# An antibody Fv against a DUF6894 protein

A phenylalanine sits in a loop among acidic residues on our target, the DUF6894 domain-containing protein of Rhizobium sp. BG4. The site also takes in nearby strands and a glutamate-rich helix. All structures and binding outcomes here are computed, and none comes from an assay.

Target sequence: MRYFFNVKSEAFDEIDKEGSDFPDVAAAHQEAVRSAREMVAELVLNDDRIDGMRYEIADEANEVVATVWFRDVLKLD

Starting Fv: VH: EVKLVESGGGLVAPGGSLKLSCAASGFTFSDYGMSWVRQTPEKRLEWVAYINKSGRKTYYPDTVKGRFTISRDNAKNTLYLQMSSLKSEDTAIYYCIRNEYGDYYWGQGTTLTVSS VL: DVLMTQTPLSLPVSLGDQASISCRSSQTLSTILMKSRFEWYLQKPGQSPKLLIYRVSNRASGVPDRFSGSGSGTDFTLKISRVEAEDLGVYYCFQKLGPSLTFGGGTKLEIK

Folding the sequences together gives this model.
Amino acid sequence: MRYFFNVKSEAFDEIDKEGSDFPDVAAAHQEAVRSAREMVAELVLNDDRIDGMRYEIADEANEVVATVWFRDVLKLD
Amino acid sequence: EVKLVESGGGLVAPGGSLKLSCAASGFTFSDYGMSWVRQTPEKRLEWVAYINKSGRKTYYPDTVKGRFTISRDNAKNTLYLQMSSLKSEDTAIYYCIRNEYGDYYWGQGTTLTVSS
Amino acid sequence: DVLMTQTPLSLPVSLGDQASISCRSSQTLSTILMKSRFEWYLQKPGQSPKLLIYRVSNRASGVPDRFSGSGSGTDFTLKISRVEAEDLGVYYCFQKLGPSLTFGGGTKLEIK
Repeated sequence: MRYFFNVKSEAFDEIDKEGSDFPDVAAAHQEAVRSAREMVAELVLNDDRIDGMRYEIADEANEVVATVWFRDVLKLD
Repeated sequence: EVKLVESGGGLVAPGGSLKLSCAASGFTFSDYGMSWVRQTPEKRLEWVAYINKSGRKTYYPDTVKGRFTISRDNAKNTLYLQMSSLKSEDTAIYYCIRNEYGDYYWGQGTTLTVSS
Repeated sequence: DVLMTQTPLSLPVSLGDQASISCRSSQTLSTILMKSRFEWYLQKPGQSPKLLIYRVSNRASGVPDRFSGSGSGTDFTLKISRVEAEDLGVYYCFQKLGPSLTFGGGTKLEIK
């Protein structure tokens, strides 16, 4: 199935117009979590804010089926 | 047809100021974040400013922070770059860029030369 | 800050040669979503840069199949199987993170 991985934040949006194919929403969610970790690592190095940043994963009907908050991909305490 | 046309470049002495403009047409200007990128005489491309679609959030690299100000007038479909305290290393072609989600549209460029 | 290192800085070729341009990113691009942020641009003389390859390996509209891109992690490659005169210019690798745009130093493809 095709899923669209839109990055949302206070300052900007990045709309995924092409999408990527995954077996199900759980696989799409896992990809977004791994990707968010990679982005957060670089944002921290740049002294950038991550609060409010998230993936909104949409299906082909443009319905949001999962949300991955960037702050939630960190392992804190 | 999407068009981005930069203007306002020229020759300026070190320490001087100049304001660049970018006229946008062929799309809904207020729906897009915008950037300025410059190309040095050595052909390096360097990002210099970003402004979000409302104009309320701006971002700069440390090399220009405090000296450059990006702004926009959504009613006039125009992006601006106010530059002050200019240095010889600011000599470049300045490009206006529409931040398309996954597709960046570049203007034609306007040249700034900072020289005594 | 993401740093992107292109090699070589100048690549003299004869027409019909193969050409290979490398880009190393300080940001690891291991996921499909992160690789989607990696692109190649070509700037022909007197023009602004134009998209050549997006999502690491996808040719932009109108780009001939002699262009191919590949890579993962930190190492990315653009190849031209048979260089033509219209391919001459400066090639840049490109990556976006939030509001910032990061470019490689450029590779000038020129005639020997």

Numbering is sequential along each chain. Binder residues are marked heavy-chain or light-chain, and other residues are the target's. Each variant is compared with the parent, the best design so far.

## CDR-L3 and neighbouring loops

Problem: Light-chain S100 has no steady target contact. Is the target predicted to be bound less tightly after S100->Y?

Solution: No, more tightly, and this variant becomes the parent. The tyrosine rests against N46 and D48 and hydrogen-bonds to D48, probably because it spans a gap that serine cannot. Light-chain G98 also gains a backbone hydrogen bond to E14, and light-chain P99 meets the loop phenylalanine, F12.

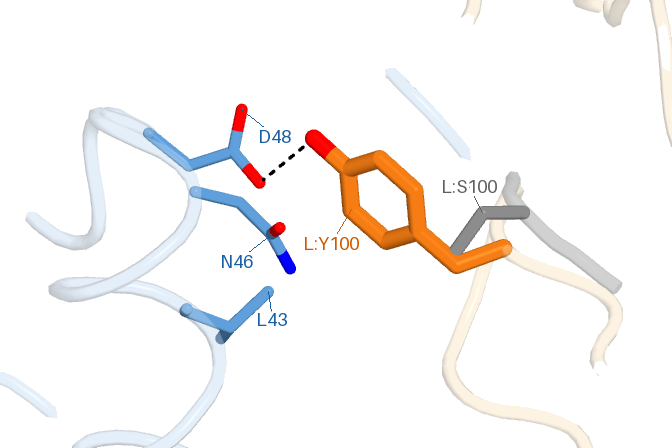
Light-chain S100->Y by L43, N46 and D48, with the old side chain gray, the new one orange and target residues blue. The close-ups each come from a single predicted structure, whose polar contacts are dashed; the text follows the consensus of the predictions, so the two can differ.

Problem: Heavy-chain Y50 hydrogen-bonds to the A11 backbone, and light-chain N58 grazes E18. Would heavy-chain Y50->H/light-chain N58->T help or hurt the predicted interaction?

Solution: Hurt. Both contacts survive, so they do not explain the decline.

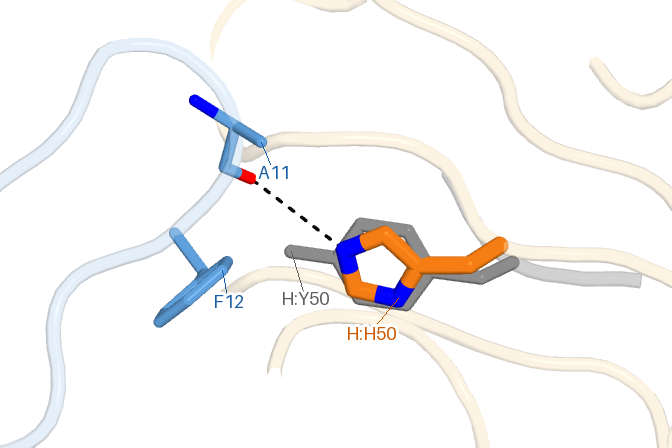
Heavy-chain Y50->H by A11 and F12.

Problem: Light-chain S30 hydrogen-bonds to E38, and light-chain L97 lies against M39 and E42. Would swapping the parent for S30->R/L97->R improve our hit?

Solution: No, a setback is predicted. Light-chain R97 forms a salt bridge with E42 but leaves M39, while light-chain R30 keeps only the backbone bond to E38. The new charge pair may not repay these losses, though neither edit is isolated.

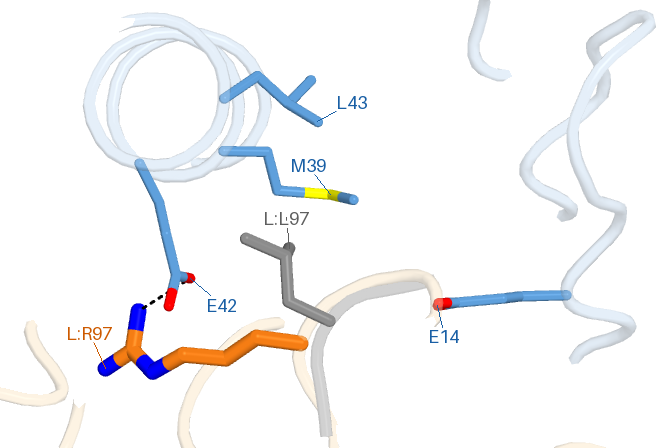
Light-chain L97->R by M39, E42 and L43.

Problem: Light-chain G98 bonds to E14 through its backbone. Is the target expected to be bound less tightly after G98->L?

Solution: Yes, less tightly. Leucine touches F12 and E14, but the hydrogen bond disappears. Glycine probably permits a backbone shape that leucine resists.

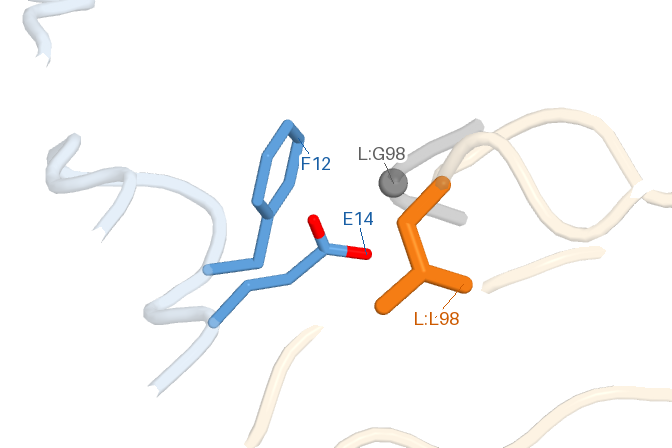
Light-chain G98->L by F12 and E14.

## Along the helix

Problem: Light-chain T31 touches R34 and S35 and hydrogen-bonds to E38. Would T31->R help or hurt modelled binding?

Solution: Hurt. Arginine reaches F22 and the D21 backbone, giving up threonine's contacts, and the pose shifts. It seems too long for this close approach to the helix.

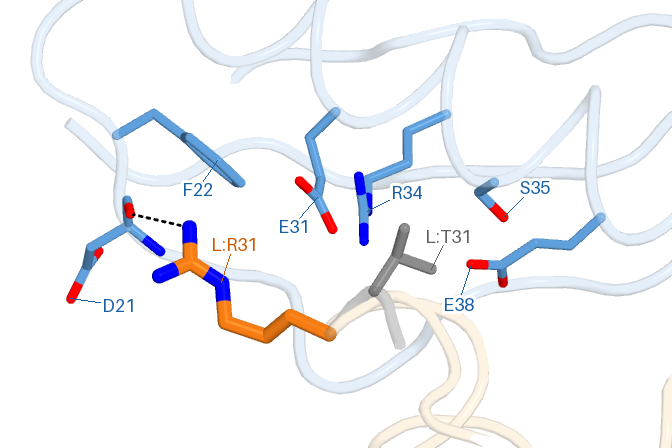
Light-chain T31->R by D21, F22, R34, S35 and E38.

Problem: Light-chain M34 lies across S35, E38 and M39. Would the M34->I variant be an improvement on the parent?

Solution: No, a predicted setback. Isoleucine makes no steady contact, probably because the shorter, branched side chain lacks methionine's reach.

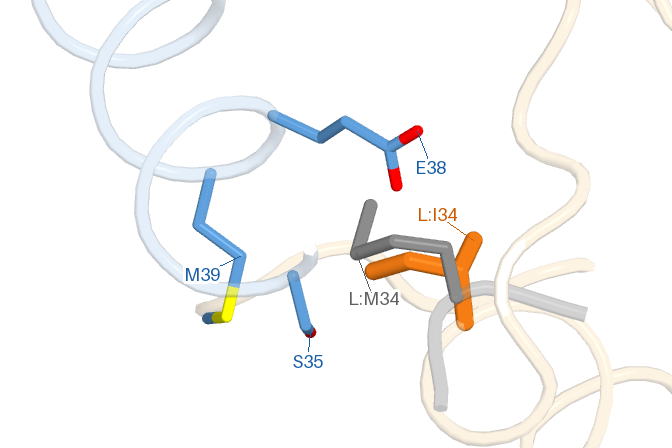
Light-chain M34->I by S35, E38 and M39.

Problem: Heavy-chain Y101 touches I15, and light-chain Y100 contacts N46 and D48. Does heavy-chain Y101->V/light-chain Y100->H loosen predicted binding?

Solution: Yes, it does. Valine touches E14 instead of I15. Histidine keeps the D48 hydrogen bond but packs only against N46, and light-chain G98 loses its bond to E14. Either smaller side chain could be responsible.

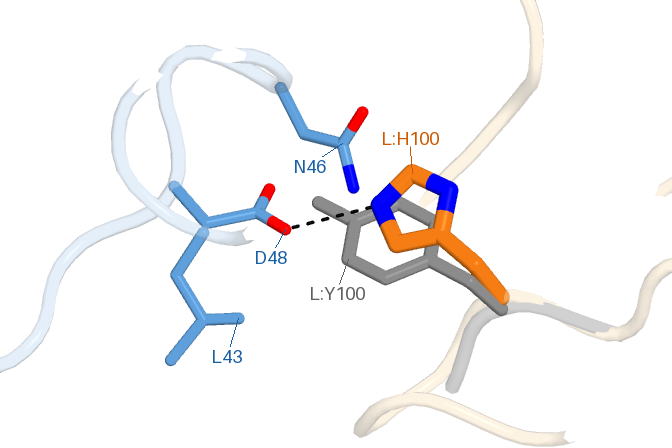
Light-chain Y100->H by L43, N46 and D48.

Problem: Light-chain L33 nestles among F5, E31, S35 and Y55, with a backbone hydrogen bond to E31. Would L33->F help or hurt?

Solution: It is predicted to hurt. The ring reaches F22 but loses Y55 and the backbone bond, suggesting that extra bulk displaces the loop.

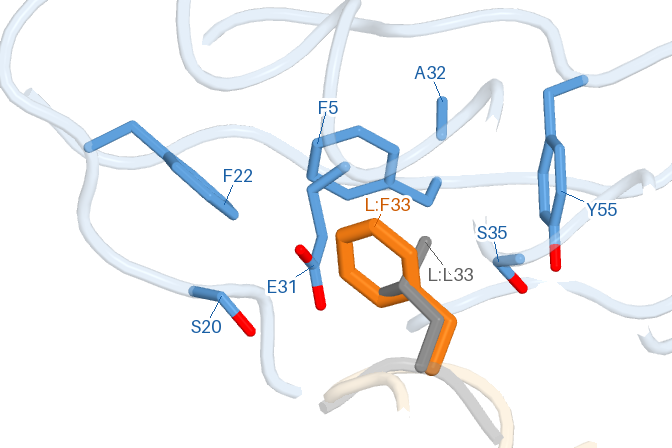
Light-chain L33->F by F5, F22, E31, S35 and Y55.

## Acidic patches on the helix and loop

Problem: Light-chain Q27 only brushes E38 and E42, while light-chain L97 packs against M39 and E42. Would Q27->R/L97->Y improve our hit?

Solution: No, the model predicts a setback. Arginine pairs with E42 and tyrosine touches E38 and E42, but light-chain positions 97 and 34 both lose M39. Uncovering that hydrophobic residue may outweigh the salt bridge.

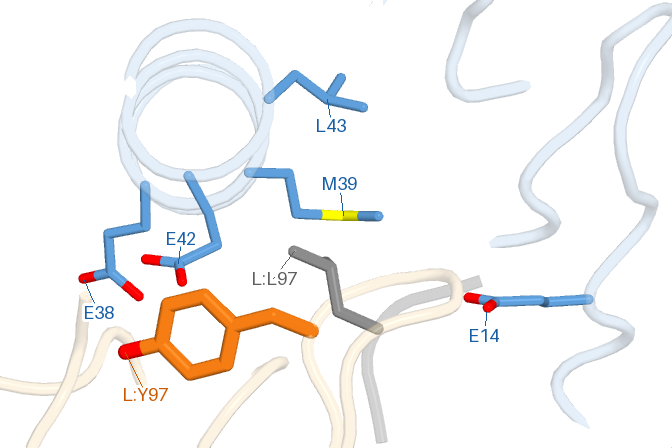
Light-chain L97->Y by E38, M39, E42 and L43.

Problem: Light-chain R55 forms salt bridges with D16 and E18 and hydrogen-bonds to S20. Will R55->H leave the target less tightly bound?

Solution: Yes, less tightly in the prediction. Histidine contacts only E18. Shorter and mostly uncharged, it probably cannot serve both carboxylates.

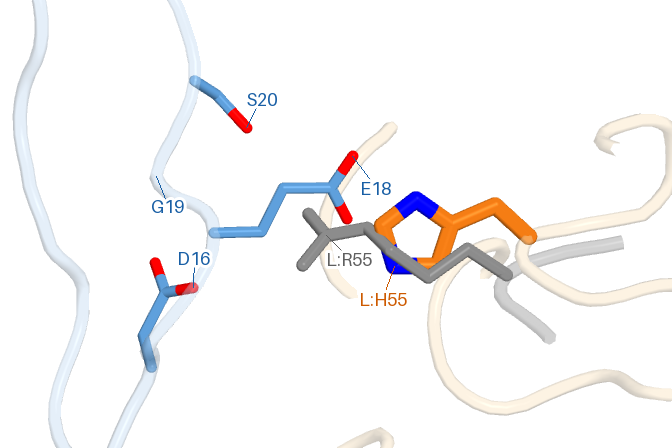
Light-chain R55->H by D16, E18 and S20.

Problem: Light-chain T31 meets R34, S35 and E38, and light-chain Y100 meets N46 and D48. Would T31->S/Y100->W help or hurt the computed interaction?

Solution: Hurt. Serine preserves threonine's contacts, while tryptophan packs against F12, L43 and D48 without the D48 hydrogen bond. That loss is a plausible cause, but the two edits cannot be separated.

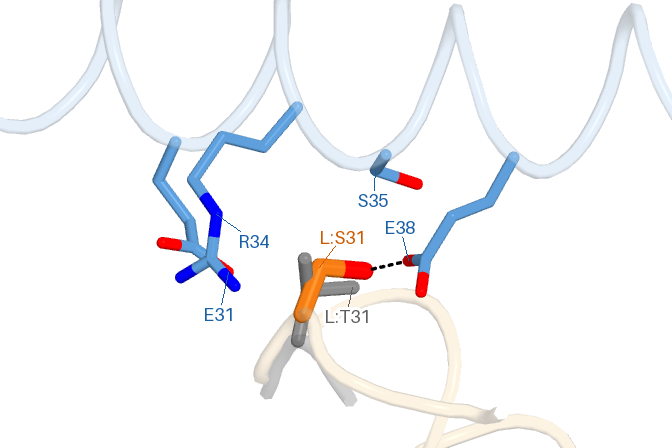
Light-chain T31->S by R34, S35 and E38.

## The CDR3 loops

Problem: Heavy-chain G102 has no steady contact, and light-chain P99 rests on F12. Would heavy-chain G102->Y/light-chain P99->G improve on the parent?

Solution: No, a large setback is predicted. The binder adopts a different pose, with the tyrosine bonded to E14 and the new glycine out of contact. Either edit could reshape its loop.

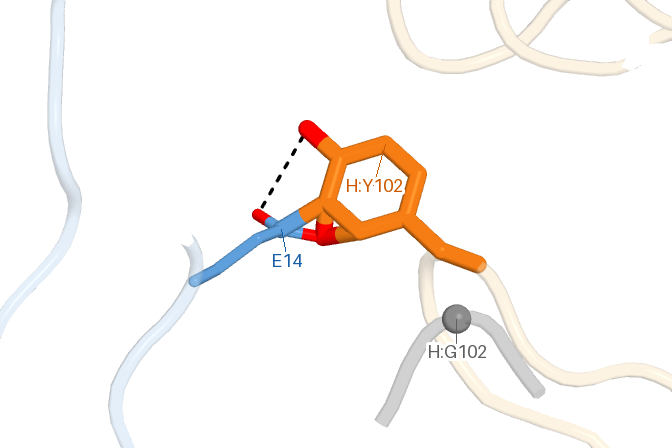
Heavy-chain G102->Y by E14, with the old binder laid onto the new pose.

Problem: Light-chain P99, which touches F12, now changes alone. Is the target predicted to be bound less tightly after P99->L?

Solution: Yes, far less tightly. Leucine still touches F12, but light-chain G98 loses its bond to E14. Proline's rigidity probably holds the neighbouring backbone in place.

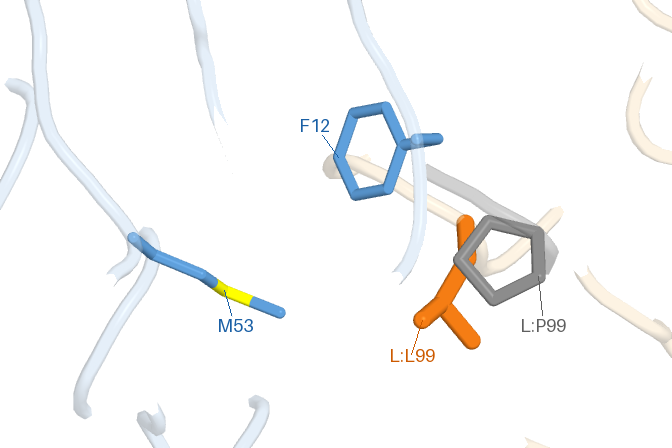
Light-chain P99->L by F12 and M53.

Problem: Light-chain Y100 lies against N46 and hydrogen-bonds to D48. Would Y100->D help or hurt predicted binding?

Solution: Hurt, and badly. Aspartate makes no steady contact, and the bond from light-chain G98 to E14 goes too. A short, negative side chain likely both falls short of D48 and repels it.

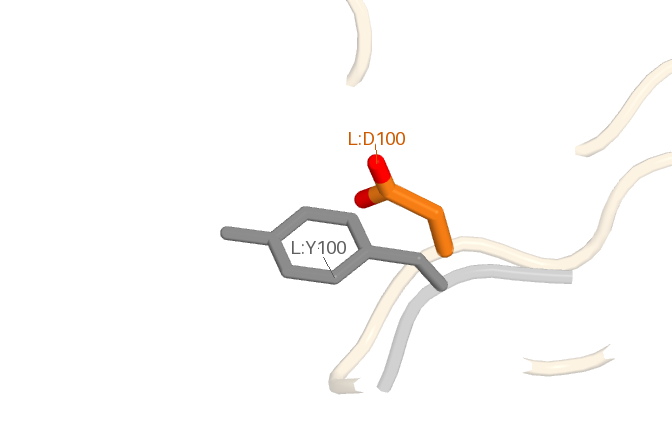
Light-chain Y100->D, with the old binder laid onto the new pose and no target residue close enough to draw.

## CDR-H2 and the light-chain loops

Problem: Heavy-chain K57 touches A11, and light-chain L33 sits among F5, E31, S35 and Y55. Would heavy-chain K57->Y/light-chain L33->G improve our hit?

Solution: Yes, a predicted improvement, and both edits enter the parent. Tyrosine covers E10 and A11 and hydrogen-bonds to E10. Glycine makes only glancing contact, but light-chain T31 engages E38 more fully and light-chain I32 reaches S20. Less bulk may let CDR-L1 settle, or the tyrosine may supply the whole gain.

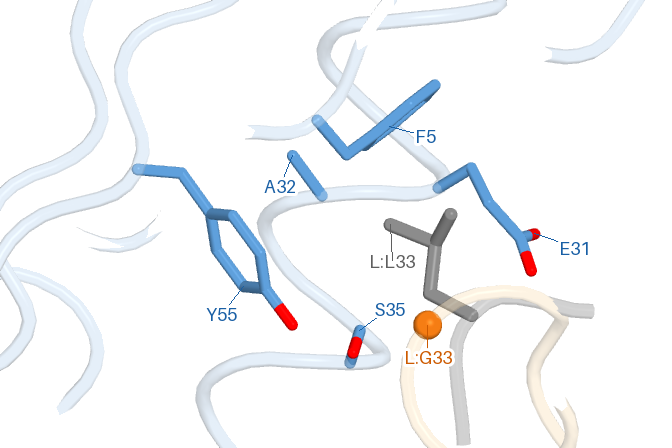
Light-chain L33->G by F5, E31, S35 and Y55.

Problem: Heavy-chain Y50 hydrogen-bonds to the A11 backbone. Is the target expected to be bound less tightly after Y50->L?

Solution: Yes, much less tightly. Leucine has no steady contact, and light-chain G98 loses its bond to E14. Since the earlier histidine variant kept the A11 bond and still declined, tyrosine's shape may matter as well as its hydroxyl.

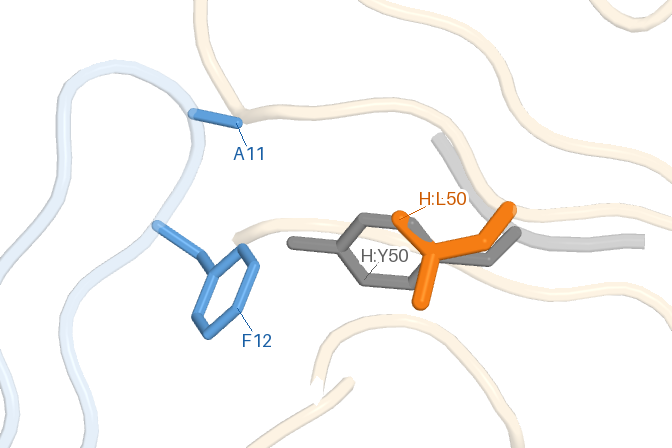
Heavy-chain Y50->L by A11 and F12.

Problem: Light-chain R37 forms a salt bridge with E14 and lies against M39. Would R37->Y help or hurt the modelled interaction?

Solution: Hurt, by a wide margin. Tyrosine keeps neither contact, and heavy-chain Y101 also leaves E14. A long, positive side chain seems needed to link this strand and the helix.

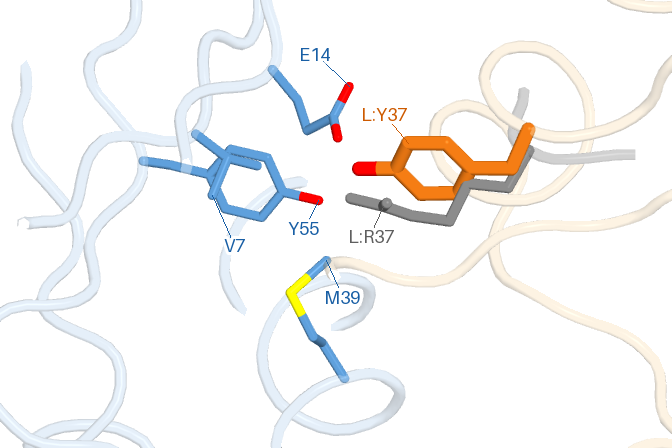
Light-chain R37->Y by V7, E14, M39 and Y55.

Problem: Light-chain K96 pairs with E14 in the starting design but has no steady contact in the parent. Would K96->G improve our hit?

Solution: Yes, an improvement is predicted, and the edit is kept. Glycine makes no contact either, but light-chain Q95 now hydrogen-bonds to E42 and the light-chain G33 backbone to S35. Heavy-chain N52 takes over the A11 bond from heavy-chain Y50. The benefit is probably indirect, with the loops resettling once the lysine is gone.

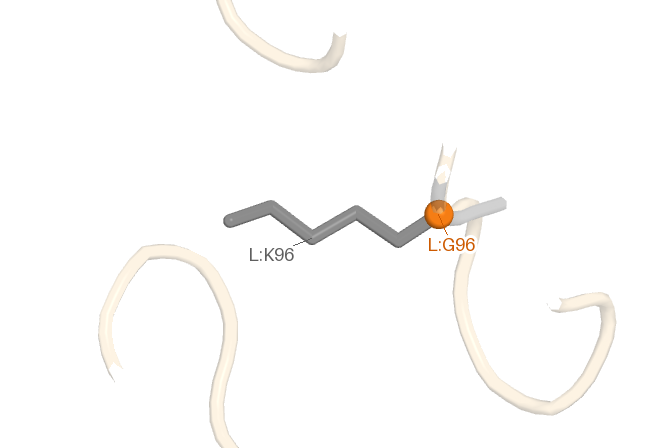
Light-chain K96->G, with no target residue close enough to draw.

## The whole interface

The best design carries heavy-chain K57->Y and light-chain L33->G/K96->G/S100->Y. It is predicted to bind far better than the starting Fv, and its interface is modelled with confidence.

Final Fv: VH: EVKLVESGGGLVAPGGSLKLSCAASGFTFSDYGMSWVRQTPEKRLEWVAYINKSGRYTYYPDTVKGRFTISRDNAKNTLYLQMSSLKSEDTAIYYCIRNEYGDYYWGQGTTLTVSS VL: DVLMTQTPLSLPVSLGDQASISCRSSQTLSTIGMKSRFEWYLQKPGQSPKLLIYRVSNRASGVPDRFSGSGSGTDFTLKISRVEAEDLGVYYCFQGLGPYLTFGGGTKLEIK

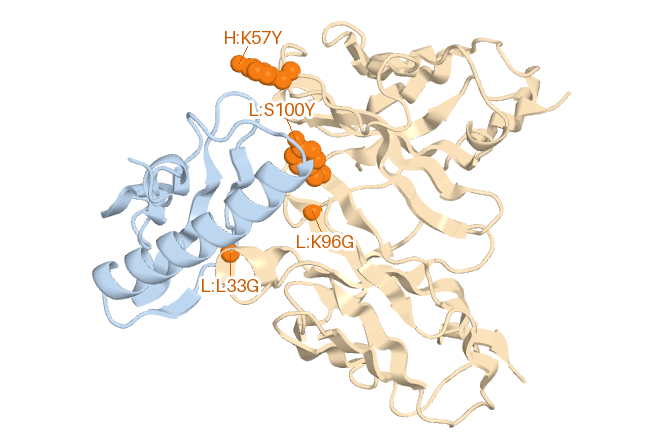
The final complex, with the target pale blue, the binder pale orange and side chains that differ from the start as orange spheres.

On the acidic loop and strand, the predictions favor arginine at light-chain 37 and 55, facing E14 and D16. They favor glycine and proline at light-chain 98 and 99, meeting E14 and F12, and tyrosine at light-chain 100 to bond with D48. Tyrosine is also preferred at heavy-chain 50 and, on evidence from paired edits only, at heavy-chain 57 and 101.

Along the helix, the predictions favor small hydroxyl side chains at light-chain 30 and 31 for E38, with methionine at light-chain 34 and leucine at light-chain 97 covering M39. Light-chain 96 does better as glycine, and light-chain 33 tolerates it.

They argue against extra bulk at light-chain 31, 33 and 98, an acid at light-chain 100, and edits that break the backbone bond to E14. Although the site is acidic, every variant that adds an arginine is predicted to bind less well, even when it gains a salt bridge.